# Fitting a minibinder to an ArsC family protein

A tyrosine flanked by threonines marks this site on an ArsC family protein from Bacillaceae, at the point where a helix gives way to a loop. Leucines and glutamates lie nearby, and a 91-residue minibinder faces them with its third and fourth helices.

Target sequence: MIQLYTFSSCTSCRKARDILNEHQIPFKEKNMSIDPLTREELLHILTYTTNGTSEITSKRSQDVKNLSVELDDLSLNEWIELAVQHPGILRRPLLVADEQLIVGFNKEEYAGFVKKYKLRHEKEDLTPVACS

Starting binder: MKEEELSRLIEEYVEKLKGAESEEELERLAEEFVEKAKNIGVSIREARRRLFKRKDFLSKFDPKIDELAEKFLIYVIELNMKLKKEEEANQ

The structures and binding effects here are a model's informed guesses, and none has been measured. Each variant is compared with the parent, the best design up to that point. All swaps are in the binder.

## 1. F52L and D56F

In helix 3, F52 rests against target L43, H44 and T47, while D56 lies near the like-charged target E40. Swapping both is predicted to weaken binding greatly. No reliable pose emerges. Leucine may cover too little of the ring's footprint, though the new phenylalanine could also be responsible.

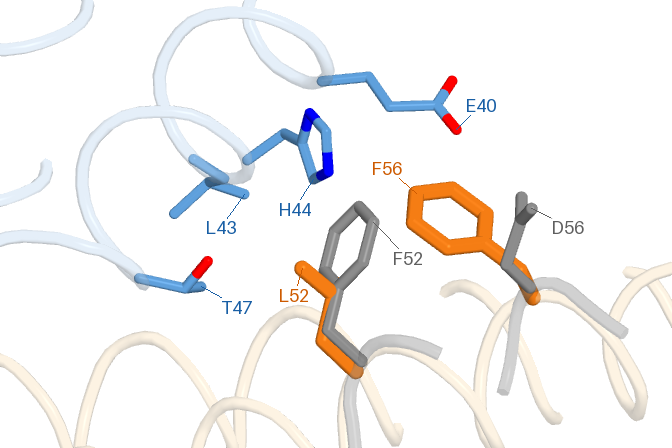
F52L and D56F near target E40, L43, H44 and T47, with old side chains gray, new ones orange and target residues blue. These views use one predicted model apiece and draw its polar contacts as dashes; the description keeps to bonds found in a majority of the models.

## 2. M81Q

Helix 4's M81 lies against G52 in the target loop. With glutamine there, the design is expected to be a weaker binder, and its placement becomes uncertain. Glycine exposes the backbone, which may suit a flexible, nonpolar neighbor better than an amide that must shed water.

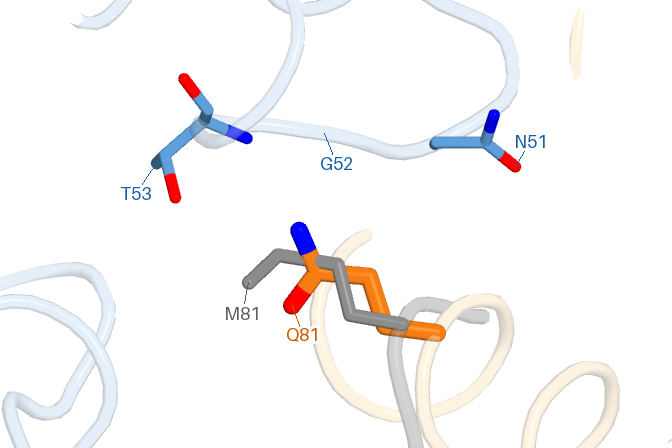
M81Q beside target N51, G52 and T53.

## 3. R45N and F52S

R45 stretches along target Y48 and T49, and F52 covers target L43, H44 and T47. This variant is predicted to destabilize the complex severely. It has no dependable pose, but both replacements are much smaller, so lost contact surface is a plausible cause.

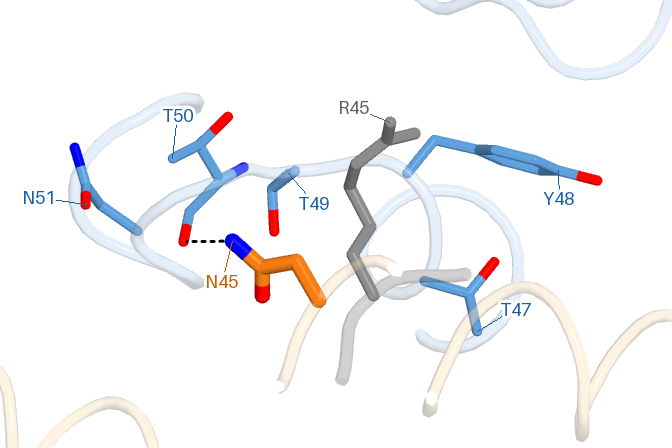
R45N with the target stretch from T47 to N51.

## 4. F52L and K55L

Here the swaps replace F52, over target L43, H44 and T47, and K55, which forms a salt bridge with target E40. The pair underperforms badly in silico, and the model cannot settle on a pose. Leucine offers neither a ring nor a charge, and either loss could matter.

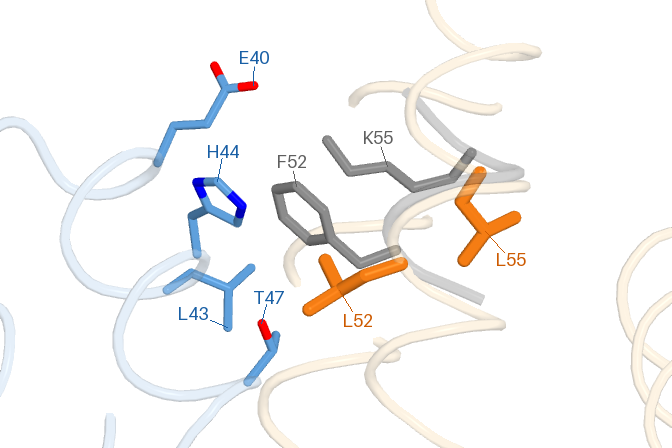
F52L and K55L laid onto the parent's pose, near target E40, L43, H44 and T47.

## 5. I74F

I74, in helix 4, touches target L76 and N77. Phenylalanine is predicted to strengthen binding greatly. The ring keeps those neighbors and also reaches target R39, L43 and I80, apparently filling a largely nonpolar patch that isoleucine only partly covers.

Elsewhere, binder K85 gains a hydrogen bond to the backbone of target D72. Binder R48 loses its bond to target L46, and F52 eases away from target L43 and T47. This variant becomes the parent.

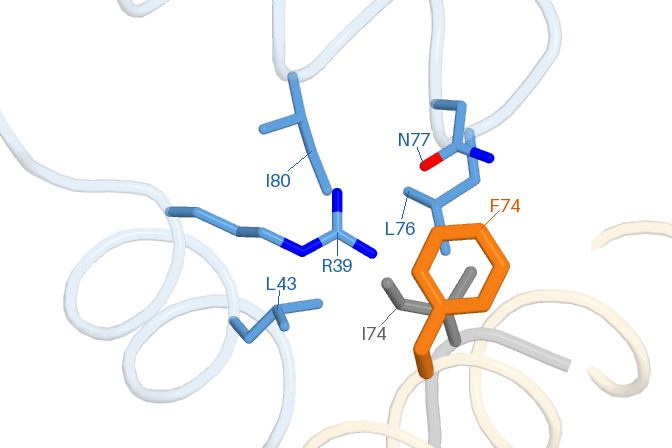
I74F among target R39, L43, L76, N77 and I80.

## 6. R48I

Binder R48 leans on target T47 and hydrogen-bonds to the backbone of T47 and T49. The swap to isoleucine is predicted to impair binding. Contact with T47 survives, but the hydrogen bonds do not. Exposed backbone at the end of this target helix probably needs a donor, which a hydrocarbon side chain cannot supply.

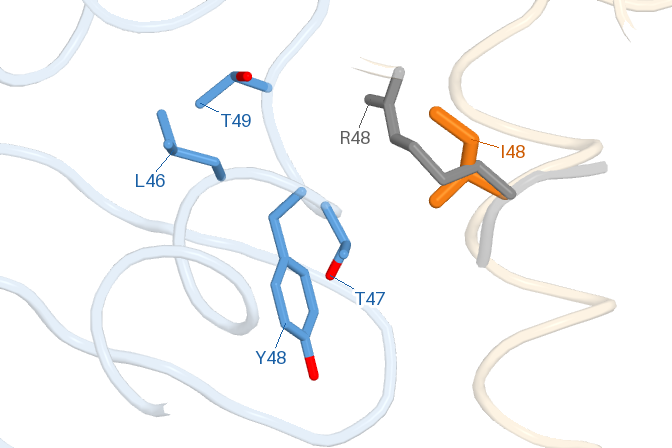
R48I beside target L46, T47, Y48 and T49.

## 7. Y75F and K84R

Y75 has no lasting contact with the target, and K84 only grazes target T50 and N51. Together, the swaps are predicted to stabilize the complex. F75 stays off the target and R84 merely brushes the same loop, so the contacts do not explain the gain. Both swaps pass into the new parent.

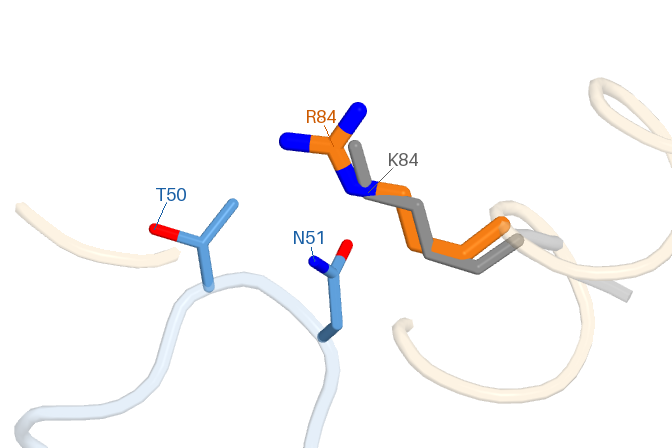
K84R near target T50 and N51.

## 8. R49N and D66Y

R49 both presses against and hydrogen-bonds to target T47 and Y48, while D66 sits near the like charge of target E40. The result is expected to be a much weaker binder. N49 still touches Y48 but loses the hydrogen bonds, and Y66 meets E40 and hydrogen-bonds to it. Asparagine's short reach may cost more than tyrosine adds, although neither swap is tested alone.

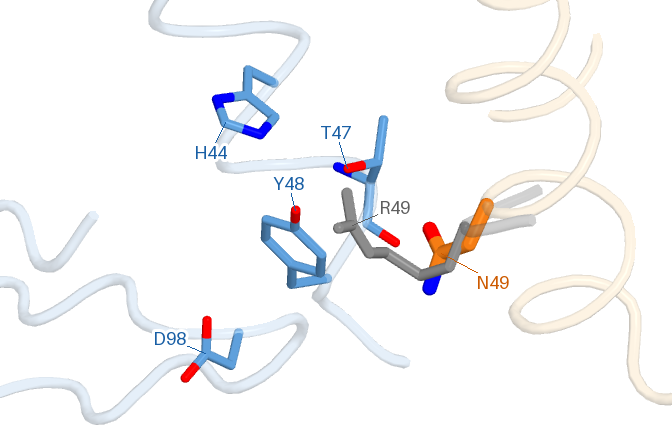
R49N near target H44, T47, Y48 and D98.

## 9. E78Y and K85E

In helix 4, E78 rests on target L76, and K85 lightly touches target D72. A large predicted weakening of binding follows, with no trustworthy pose. Glutamate could repel D72, or tyrosine could crowd L76, but these explanations cannot be separated.

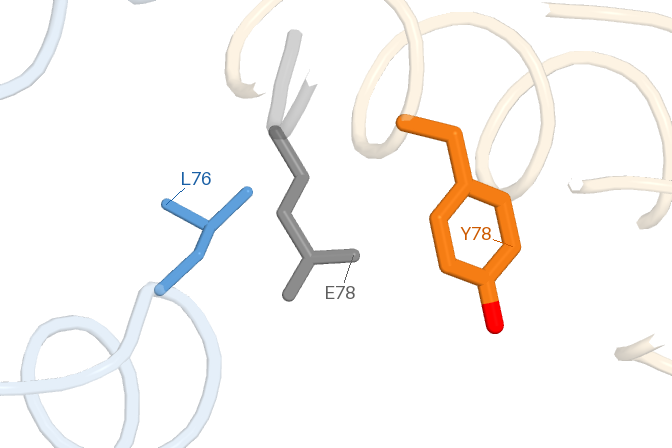
E78Y laid onto the parent's pose, beside target L76.

## 10. F52Q

In the current parent, F52 sits against target H44. Glutamine is predicted to impair binding severely, and it only skims H44 and T47. This single swap shows that position 52 matters in its own right, probably because a broad, nonpolar ring covers the helix surface better than a slender amide.

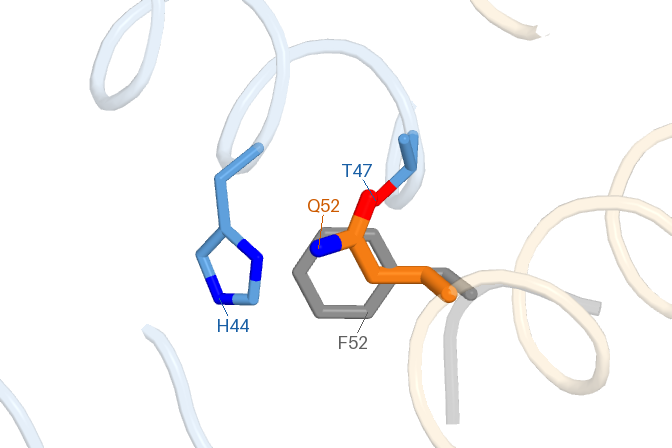
F52Q next to target H44 and T47.

## 11. E70S and F74K

E70 forms a salt bridge with target R39 and touches L43, though it also lies near E40. F74 spans target R39, L43, L76, N77 and I80. In silico, the variant underperforms by a wide margin. S70 loses the salt bridge and hardly reaches L43, while K74 retains only L76. Lysine probably fits poorly in a greasy patch bordered by arginine, and serine may add to the cost.

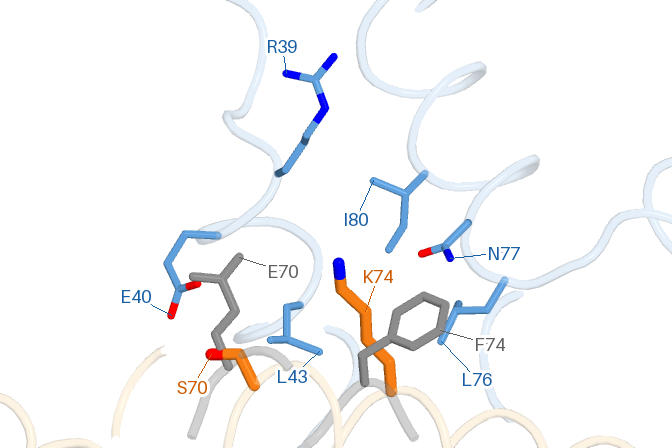
E70S and F74K among target R39, E40, L43, L76, N77 and I80.

## 12. F52Y and E78K

F52 contacts target H44, and E78 contacts target L76. Changing them is predicted to destabilize the complex greatly, leaving no credible pose. Tyrosine preserves the ring, so either its hydroxyl is unwelcome, the charge reversal at 78 is costly, or both.

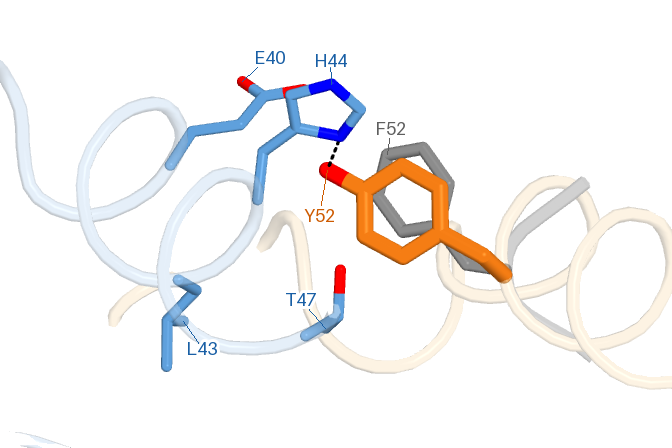
F52Y near target E40, L43, H44 and T47.

## 13. R45T and K85Y

R45 lies along target Y48 and T49 and hydrogen-bonds to the Y48 backbone, while K85 just reaches target D72. These swaps are predicted to weaken binding sharply. T45 only brushes T49 and T50, and Y85 makes no persistent contact. Binder R49 also loses its hydrogen bonds to target T47 and Y48, hinting that the long R45 side chain helps seat its neighbor.

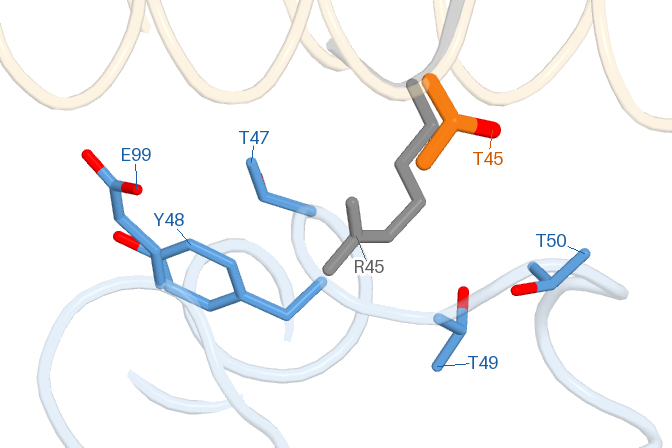
R45T near target T47, Y48, T49, T50 and E99.

## 14. S7A and R48Q

S7, in helix 1, has no regular target contact. R48 touches target T47 and hydrogen-bonds to the backbone of T47 and T49. The variant outperforms the parent in silico.

Q48 preserves those interactions, suggesting that this position needs a donor more than a charge. Binder F52 and L73 now meet target T47, and I77 reaches target L43. A7 remains off the interface but may steady its helix, so neither swap earns sole credit. Both are carried forward.

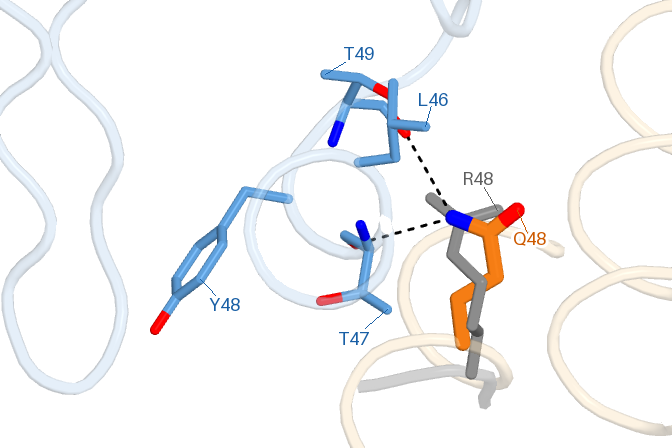
R48Q beside target L46, T47, Y48 and T49.

## 15. E70Y and I77L

E70 pairs with target R39 and sits by E40 and L43, while I77 nestles against target L43, L46 and L76. With both swaps, the design is expected to be a far weaker binder. Y70 touches E40 and L43 but gives up the salt bridge, and L77 loses L76. Binder R45 and Q48 lose their backbone hydrogen bonds to target Y48 and T47, respectively, so the disturbance seems to spread to helix 3.

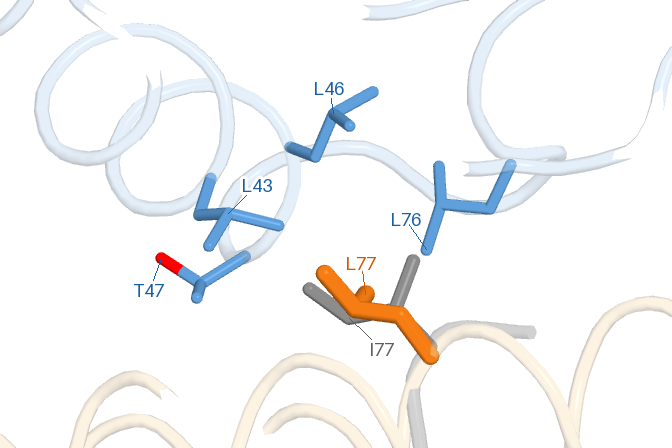
I77L among target L43, L46, T47 and L76.

## 16. D56E

By now D56 makes no sustained contact with the target. Lengthening it to glutamate leaves predicted binding essentially unchanged. E56 also stays clear of the target and keeps the same charge, which probably explains the indifference. The parent is retained.

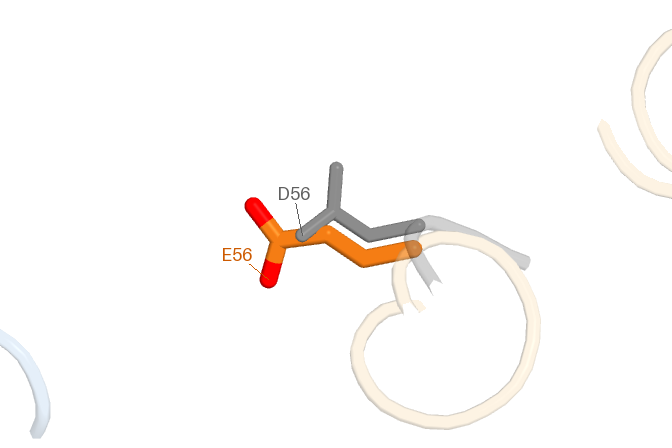
D56E, with no target residue close enough to be drawn.

## The resulting design

Variant 14 is the best overall, carrying S7A, R48Q, I74F, Y75F and K84R. It has a confidently modelled interface and is expected to be a much stronger binder than the starting design.

Final binder: MKEEELARLIEEYVEKLKGAESEEELERLAEEFVEKAKNIGVSIREAQRRLFKRKDFLSKFDPKIDELAEKFLFFVIELNMKLRKEEEANQ

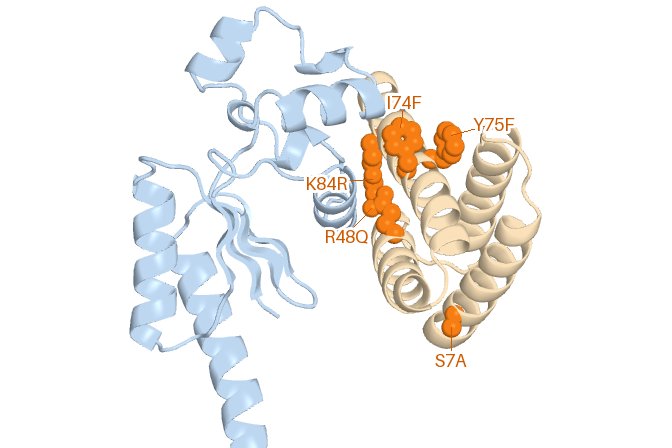
The final complex, with the target pale blue, the binder pale orange and side chains that differ from the start as orange spheres.

## What this target wants

The predictions favor nonpolar coverage of the target's helices. The clearest evidence is for phenylalanine at binder position 74, in the patch around target L76 and I80, and at 52, against target H44 and T47. Methionine is preferred to glutamine at 81, over target G52. I77 joins this surface at the target's leucines, though it is never changed alone.

Along target T47 to T49, the predictions favor long hydrogen-bond donors: arginine at binder positions 45 and 49, and glutamine or arginine at 48. Around the edge, the final model pairs binder K53, K55 and E70 with target E99, E40 and R39, respectively. Binder N80, R84 and K85 bond to target backbone at T50 or D72. The individual value of these edge contacts is untested.

The predictions argue against putting small or polar residues in place of either phenylalanine, shortening the arginines at 45 and 49, or removing the donor at 48. Trading away the peripheral salt bridges also looks risky, although that evidence comes only from paired swaps.